# Substitutions at an antibody interface with a DUF6471 protein

A protein surface that mixes charged and nonpolar side chains poses a chemical problem: a binder must cover the nonpolar patches while compensating any charges it removes from water. The largely helical site examined here, on a DUF6471 domain-containing protein from Pseudomonadota, had this character, with lysines and arginines lying among acidic residues, leucines and tyrosines. All structures and outcomes below came from computational prediction, and none was tested in the laboratory.

Target sequence: MRNNANFISNLATHVYSDDWSEKAANKLKAELRLSGVGYGELVTRLAQIGVEDTYKGVATKITRGRFTFAFFMQCMKALGKNEVRLD

Starting antibody Fv: VH: QVQLQQSGPRLVRPSQTLSLTCAISGDSISKSFATWSWIRQSPSRGLEWLGRTFYYRRWINDYAVSVKSRITVNPDTSRNQFTLQLNSVTPEDTALYYCAREASISDTGFGEHFAYWGQGTLVTVSS VL: QSALTQPASVSGSPGQSITISCTGTSSDVEDDYEVNWYQQHPDKAPKVLLYEDDERASGVSSRFSGSKSGNTASLTISGLQAEDQADYHCSSLGRGFQYVFGGGTKLTVL

Predicted complex (target, then binder):
Amino acid sequence: MRNNANFISNLATHVYSDDWSEKAANKLKAELRLSGVGYGELVTRLAQIGVEDTYKGVATKITRGRFTFAFFMQCMKALGKNEVRLD
Amino acid sequence: QVQLQQSGPRLVRPSQTLSLTCAISGDSISKSFATWSWIRQSPSRGLEWLGRTFYYRRWINDYAVSVKSRITVNPDTSRNQFTLQLNSVTPEDTALYYCAREASISDTGFGEHFAYWGQGTLVTVSS
Amino acid sequence: QSALTQPASVSGSPGQSITISCTGTSSDVEDDYEVNWYQQHPDKAPKVLLYEDDERASGVSSRFSGSKSGNTASLTISGLQAEDQADYHCSSLGRGFQYVFGGGTKLTVL
């Protein structure tokens, strides 16, 4: 069972939160696709840098777009990236 | 909401190029991180993902290993459509071809699955 | 040959429960993968039923449920109805973001 968080209706806050969550999810998914690294390979690479997670753990975090910035940085290190464009 | 409408010839001769078009309505092909795929279905192989195109700083293509040497998927932003070209076809390429798009956060849920499908085009490869 | 193995056919009577299996058998499938299930009626495109192993898509009856144990996923249909007669496909996002599909299962309601 995956968390399907339906945000409580605070129109301004909820709208910005949903938009930015989608942007974050899409950014990280695009970086993975560009690198040819699926969720299973990502788990393997994260383990190699001392970050323990599972396939469901990374897939959930990434597809929901609510991961921490620390997690994003760990993923970029796993991909061997020193920089990411925000656009 | 999103609808995918396919077109293209139904009969192709061996060694020629199979070309199909998928027109998109209800959304833009340029939607950030949306992925646009071709999938085919035959009795002997079932459903088979062929490849995709998506935009991330530039148009990027990923192709299934089995067809990588013969396939091209092209976006056409001005017509809001994308095409499949499969070169050097043989009778084993006879199949029902679908275009498809993955679900988004605002669709039927999360995860990596195909939420929108075209109507299908049966392409026969024979002399 | 499919990376995910399904039985070619299953059958059941109205009101019964049936289960369709989907087993990862190829190196194209990740060790710890998630399965999607599609229903396909004759002359129609597939329609997603379940994703992430057991999450129902919007509008899908609770008679459809999913589970996964080890490398085998299962789709269970309870209270079988005539309109459930269709082909059922499992699918997963495989290595390198390449999708794989099972061979499909034809369900006959007798």
């Amino acid at each position: 069972m995956r968390n399907n968080a339906n945000f409580i209706s605070n129109l301004a806050t909820h709208v910005y939160s949903d938009d930015w969550s989608e942007k974050a999810a899409n950014k990280l998914k695009a970086e993975l696709r560009l690198s040819g690294v699926g969720y299973g390979e990502l788990v393997t690479r994260l383990a190699q840098i001392g970050v323990e997670d599972t396939y469901k753990g990374v897939a959930t975090k990434i597809t929901r777009g609510r991961f921490t910035f620390a997690f994003f940085m760990q993923c970029m290190k796993a991909l061997g990236k020193n920089e990411v464009r925000l656009d | 909401q999103v609808q995918l409408q396919q077109s293209g010839p139904r009969l192709v001769r061996p060694s020629q190029t199979l070309s199909l078009t998928c027109a998109i309505s209800g959304d833009s092909i340029s939607k950030s991180f949306a992925t646009w795929s071709w999938i085919r279905q035959s009795p002997s192989r079932g459903l088979e993902w062929l490849g995709r195109t998506f935009y991330y700083r530039r148009w990027i293509n990923d192709y299934a290993v089995s067809v990588k040497s013969r396939i091209t998927v092209n976006p056409d932003t001005s017509r809001n459509q994308f095409t499949l070209q499969l070169n050097s076809v043989t009778p084993e390429d006879t199949a029902l071809y679908y275009c498809a798009r993955e679900a988004s956060i605002s669709d039927t849920g999360f995860g990596e699955h195909f939420a929108y499908w075209g109507q299908g085009t049966l392409v026969t490869v024979s002399s | 040959q499919s990376a995910l193995t399904q039985p070619a056919s299953v059958s059941g009577s109205p009101g019964q429960s049936i289960t369709i299996s989907c087993t990862g058998t190829s190196s194209d499938v990740e060790d710890d993968y998630e399965v999607n299930w599609y229903q396909q009626h004759p002359d129609k495109a597939p329609k997603v039923l379940l994703y992430e192993d057991d999450e129902r898509a919007s509008g899908v009856s609770s008679r459809f449920s999913g589970s996964k144990s080890g490398n085998t996923a299962s789709l269970t249909i309870s209270g079988l109805q005539a309109e459930d007669q269709a082909d059922y496909h499992c699918s997963s996002l495989g290595r390198g973001f390449q999708y794989v599909f099972g061979g499909g299962t034809k369900l006959t309601v007798l």

Binder residues carry the prefix HC (heavy chain) or LC (light chain), and residues without one belong to the target. Numbering is sequential along each chain and follows no antibody scheme. Each step modified the working design, meaning the best design found up to that point.

## Heavy-chain loops H2 and H3

With HC Y56Q, the antibody was predicted to bind much more weakly than the starting design. The tyrosine had hydrogen-bonded to target Lys27 and Glu31 while lying against Ala30 and Leu34. The variant could not be placed reliably, so its contacts were unknown, but a flexible amide was probably a poor replacement for the ring.

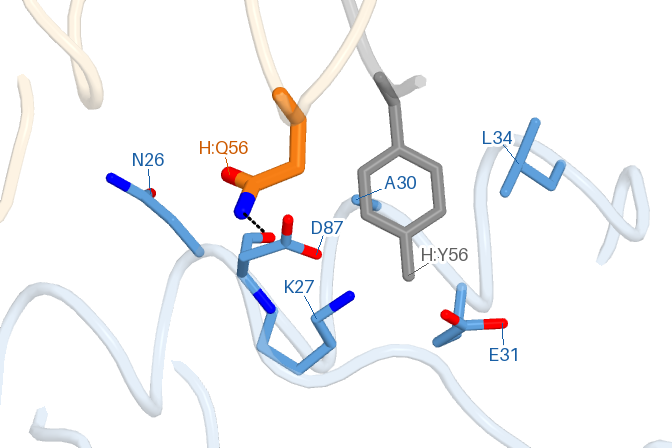
HC Y56Q, with the old side chain in gray, the new one in orange and target residues, including Lys27, Ala30, Glu31 and Leu34, in blue. Here and below, any dashes link polar atoms that lie close in one sampled model; only those that persist from model to model count as bonds in the text.

HC F110D gave a design predicted to bind more weakly. The phenylalanine had made no consistent contact, and the aspartate only grazed target Arg64. These contacts did not explain the loss.

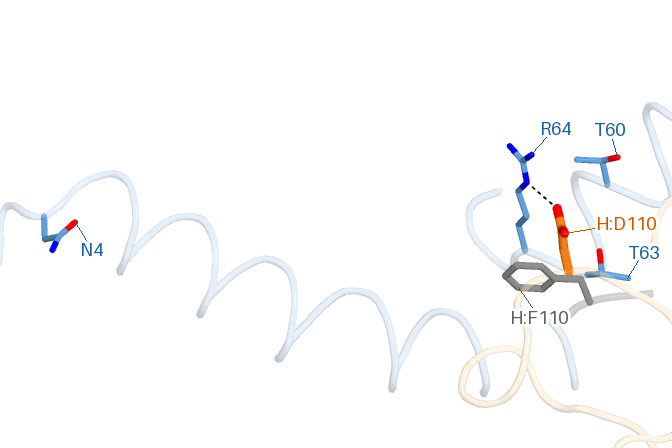
HC F110D near target Thr60, Thr63 and Arg64.

The HC E112F variant was also predicted to bind more weakly. The glutamate had rested against target Tyr39 and formed a hydrogen bond with it. A phenylalanine side chain cannot make that bond, which may account for the result, although the variant's position on the target was uncertain.

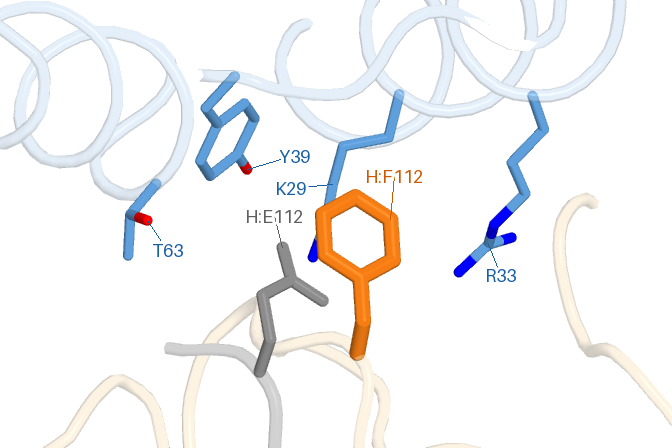
HC E112F with target Lys29, Arg33, Tyr39 and Thr63.

## Loops L3 and H2

After LC G96P, the design was predicted to bind more weakly. The glycine had brushed target Gly36, whereas the proline had no lasting partner. Elsewhere, HC Tyr56 lost its packing against Lys27, HC Glu112 its hydrogen bond to Tyr39, and LC Asp53 its salt bridge to Lys56. Proline's restricted backbone may have altered how the antibody sat.

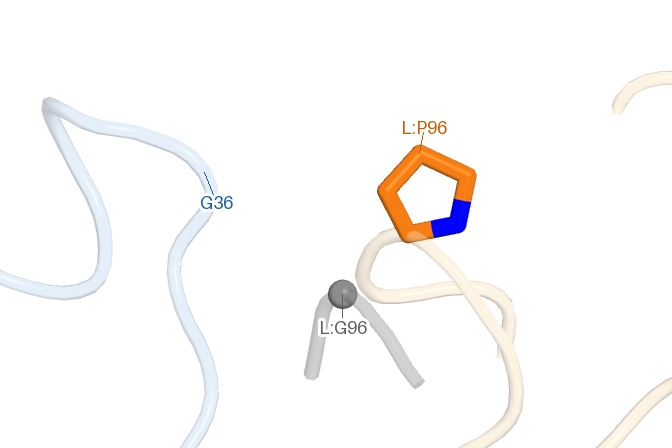
LC G96P beside target Gly36.

Removing a hydroxyl group through HC Y56F led to weaker predicted binding. The ring still covered target Ala30 and Leu34, but the hydrogen bonds to Lys27 and Glu31 disappeared, as did that between HC Glu112 and Tyr39. Together with the glutamine variant, this suggested that the position needed both the ring and its polar tip.

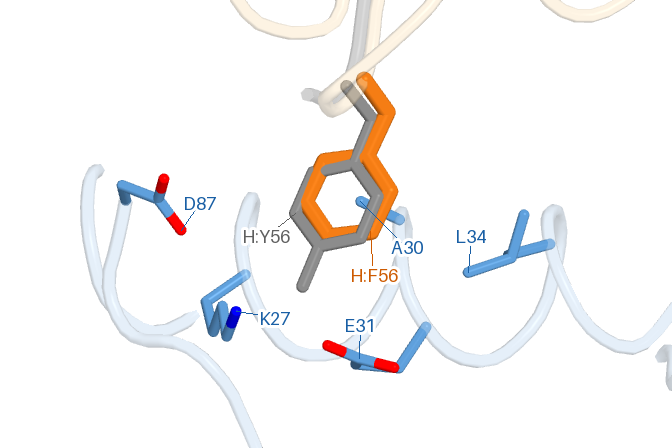
HC Y56F with target Lys27, Ala30, Glu31 and Leu34.

## Loop H1 and the facing helix

The combination of HC K31N and HC T35Y was predicted to bind much more weakly. The lysine had had no stable contact, and the threonine had just reached target Arg33. No dependable model of the complex emerged. A bulky tyrosine may have crowded Arg33, but the two effects could not be separated.

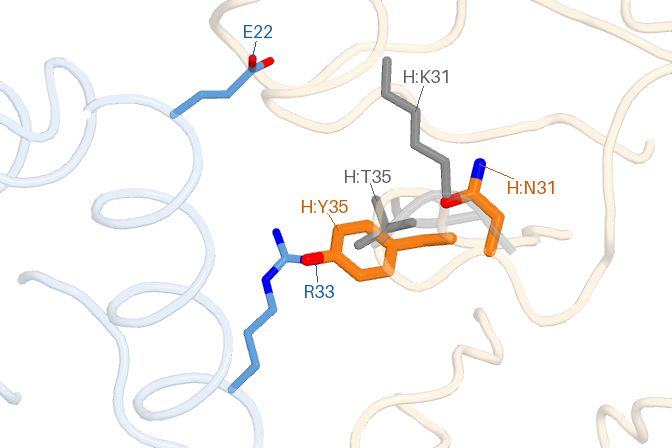
HC T35Y and HC K31N with target Glu22 and Arg33.

HC F33L was predicted to make the antibody bind more weakly. Phenylalanine had spanned target Asn26 and Ala30, while leucine reached only Asn26, and HC Ile60 lost contact with Leu34. The smaller side chain apparently covered too little of the helix. The starting antibody therefore remained the working design.

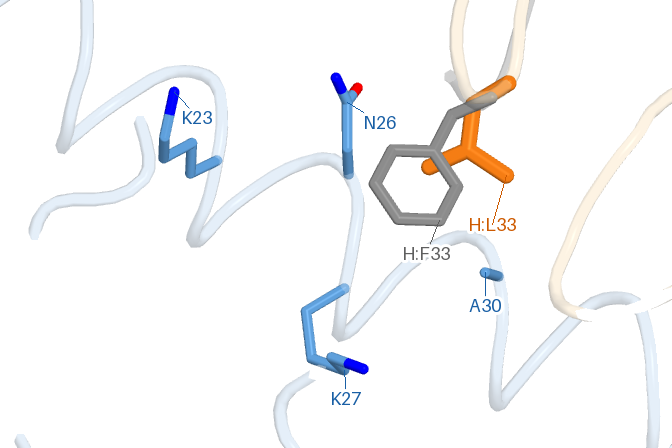
HC F33L with target Lys23, Asn26, Lys27 and Ala30.

A design carrying HC T35D and LC D54S was predicted to bind more tightly, and both substitutions were kept. Where threonine had scarcely met target Arg33, aspartate lay against it and formed a salt bridge. HC Arg52 also gained contact with Arg33, HC Glu102 paired with Lys29 and HC Ile105 reached Ser21, although LC Asp53 lost its bridge to Lys56. LC position 54 had no consistent target contact before or after. The new charge pair at Arg33 was thus a plausible cause, but neither substitution was tested alone.

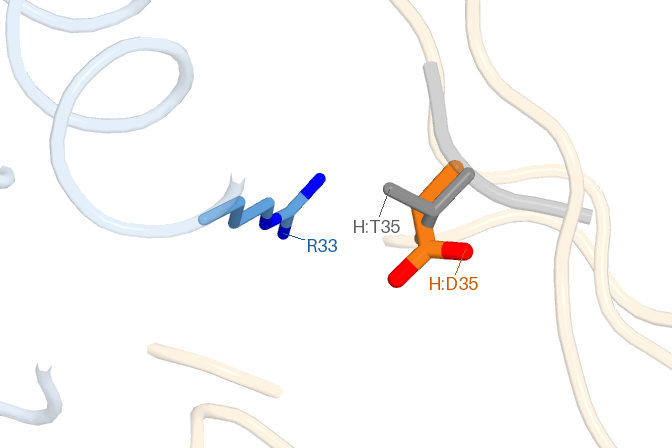
HC T35D beside target Arg33.

## Loop H2 and the target's C-terminus

Relative to this new working design, HC R57D was predicted to bind much more weakly. The arginine had formed a salt bridge with target Asp87 and lain alongside Arg85 despite their like charges. The variant had no reliable placement, and repulsion from Asp87 was one possible reason.

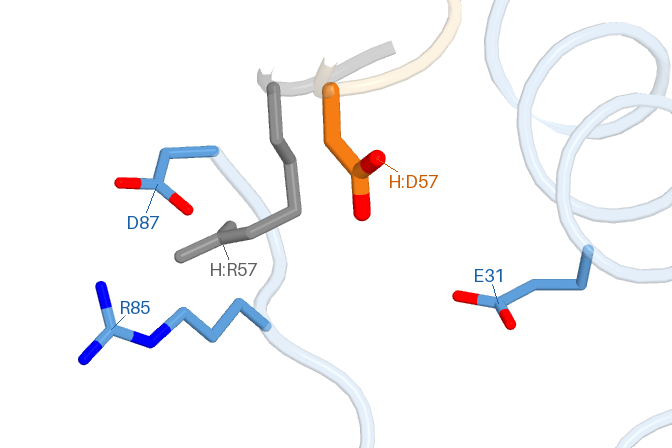
HC R57D, laid onto the earlier design's pose, with target Glu31, Arg85 and Asp87.

A nonpolar replacement, HC R57I, was likewise predicted to bind far more weakly. Isoleucine preserved contact with target Arg85 but could not pair with Asp87. HC Asp35 also lost its packing against Arg33, and HC Ile105 against Ser21 and Arg64. Contact with Arg85 alone appeared insufficient.

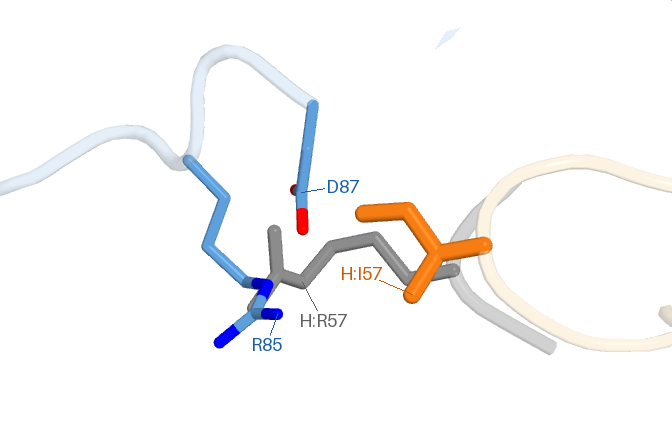
HC R57I with target Arg85 and Asp87.

When HC R57N was combined with HC E112Q, the design was predicted to bind much more weakly. Asparagine only skimmed target Arg85 and Asp87, leaving no salt bridge. The glutamate had bridged to Lys29 and hydrogen-bonded to Tyr39, whereas glutamine made only glancing contact with Tyr39, Tyr55 and Thr63. Either lost charge could have contributed, and both original residues were retained.

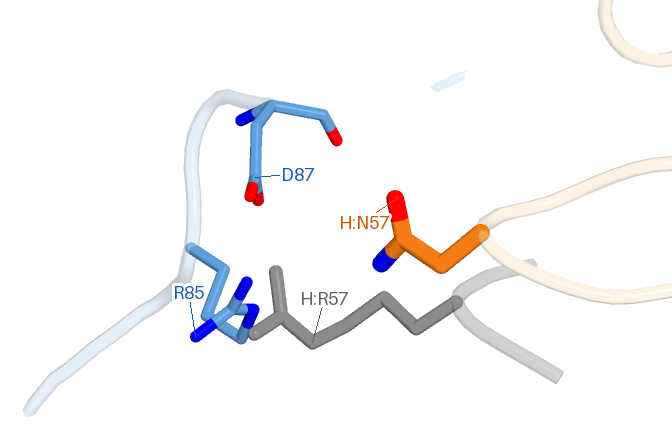
HC R57N with target Arg85 and Asp87.

## The light-chain face and neighboring H3

With LC Y33A, the antibody was predicted to bind more tightly, and it became the working design. The large tyrosine had made only marginal contact with target Tyr55, but alanine settled against it. The salt bridge from LC Asp53 to Lys56 also returned. Removing bulk may have let loop L1 fit the surface more closely.

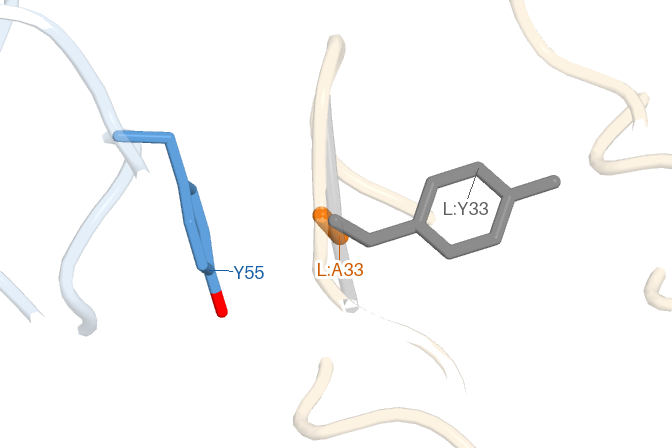
LC Y33A beside target Tyr55.

Together, LC E30R and LC E34Y gave a design predicted to bind more weakly. The arginine stayed against target Gly40 but lacked the glutamate's hydrogen bonds to the backbone of Gly40 and Glu41. The tyrosine touched Lys56, giving up both the salt bridge to it and the contact with Tyr55. Some heavy-chain contacts with Arg33 were lost too. The result could not be assigned to either substitution.

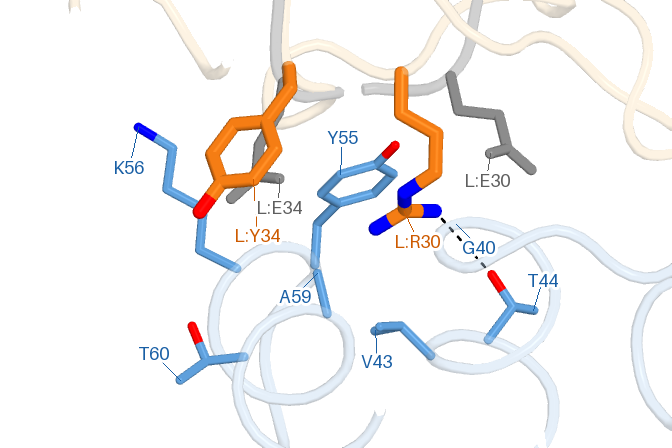
LC E30R and LC E34Y with target residues including Gly40, Tyr55 and Lys56.

The step pairing HC E102D with LC E34A also weakened predicted binding. The shorter aspartate kept the salt bridge to target Arg33 but lost that to Lys29. Alanine hardly reached Tyr55 and could not pair with Lys56, and the bridges from LC Glu52 to Arg64 and LC Asp53 to Lys56 disappeared. Reduced reach at either position may have been responsible.

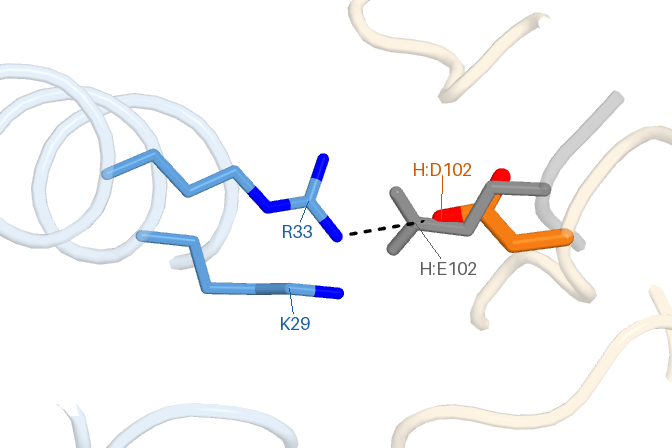
HC E102D with target Lys29 and Arg33.

The LC E55R variant was predicted to bind about as tightly as the working design and was not adopted. The glutamate had had no regular partner, and the arginine came near the like charge of target Arg64. This peripheral position may have been exposed enough for water to screen the repulsion.

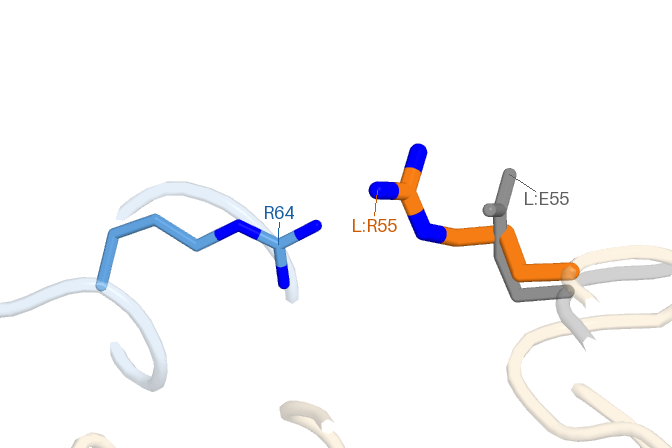
LC E55R near target Arg64.

LC E34L yielded a design predicted to bind more tightly and was carried forward. Glutamate had contacted target Tyr55 and formed a salt bridge with Lys56, while leucine lay against both residues. It probably suited the aromatic ring and the lysine's hydrocarbon stem without the cost of partly burying a charge. Neither tyrosine nor alanine had fully engaged both, although each had been tested alongside another substitution. Elsewhere, HC Arg57 gained a hydrogen bond to the backbone of Asp87, while HC Glu112 lost a bridge to Arg33.

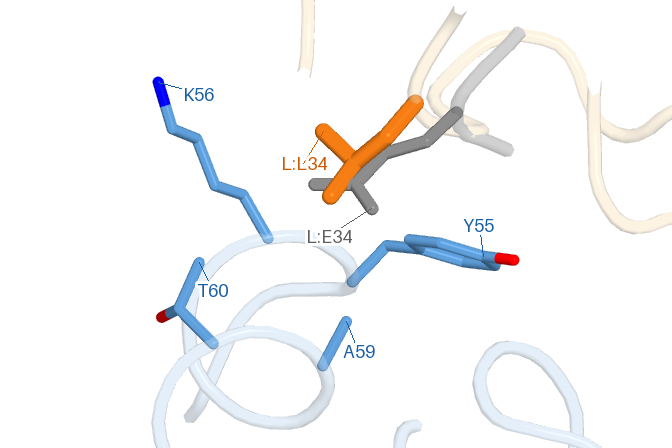
LC E34L with target Tyr55, Lys56, Ala59 and Thr60.

With LC D32Y and LC F97E, the antibody was predicted to bind much more weakly. The aspartate had rested against target Tyr55, whereas the tyrosine merely brushed Lys56. The phenylalanine had covered Leu32, Arg33, Gly38 and Tyr39, but glutamate kept only the packing against Gly38 and formed a salt bridge with Arg33. The new charge pair apparently could not offset the packing lost at the two positions.

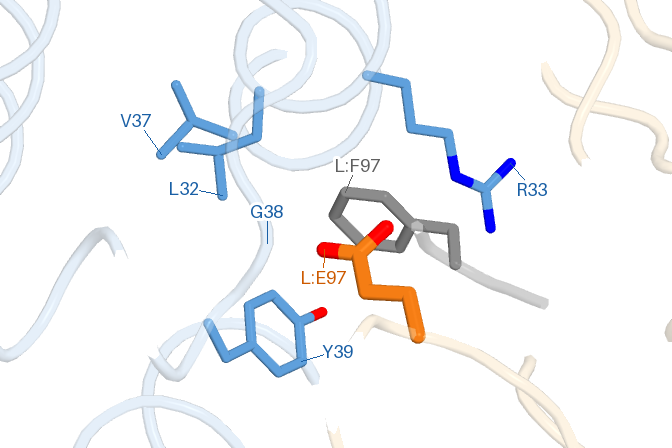
LC F97E with target Leu32, Arg33, Val37, Gly38 and Tyr39.

## The interface as a whole

The best design overall carried HC T35D with LC Y33A, E34L and D54S. It was predicted to bind much more tightly than the starting antibody, and its interface was modelled with confidence.

Final sequence: VH: QVQLQQSGPRLVRPSQTLSLTCAISGDSISKSFADWSWIRQSPSRGLEWLGRTFYYRRWINDYAVSVKSRITVNPDTSRNQFTLQLNSVTPEDTALYYCAREASISDTGFGEHFAYWGQGTLVTVSS VL: QSALTQPASVSGSPGQSITISCTGTSSDVEDDALVNWYQQHPDKAPKVLLYEDSERASGVSSRFSGSKSGNTASLTISGLQAEDQADYHCSSLGRGFQYVFGGGTKLTVL

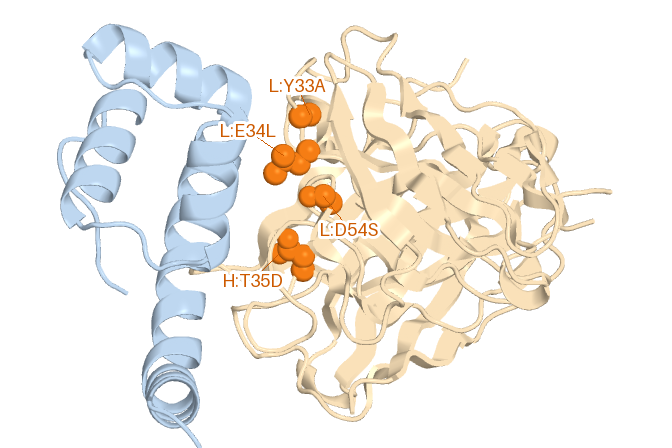
The final complex, with the target in pale blue, the binder in pale orange and the side chains that differ from the start as orange spheres.

The predictions favored a binder that surrounded target Arg33 with both acids and rings: HC Asp35 and HC Glu102 supplied salt bridges, and HC Phe54 and LC Phe97 supplied packing. Along the same helix, they favored phenylalanine at HC 33 and tyrosine, complete with its hydroxyl, at HC 56. Arginine at HC 57 paired with Glu31 and Asp87, and glutamate at HC 112 hydrogen-bonded to Tyr39. Around Tyr55 and Lys56, the preference was for modest nonpolar side chains, alanine at LC 33 and leucine at LC 34.

The predictions argued against replacing HC Arg57 or HC Glu112, trimming the aromatic residues at HC 33 and HC 56, or placing proline at LC 96. Less directly, the paired substitutions cautioned against bulk at HC 35 and an acid at LC 97. A nearby positive charge was not enough to justify an acidic residue, and the favored designs combined charge pairing with close packing.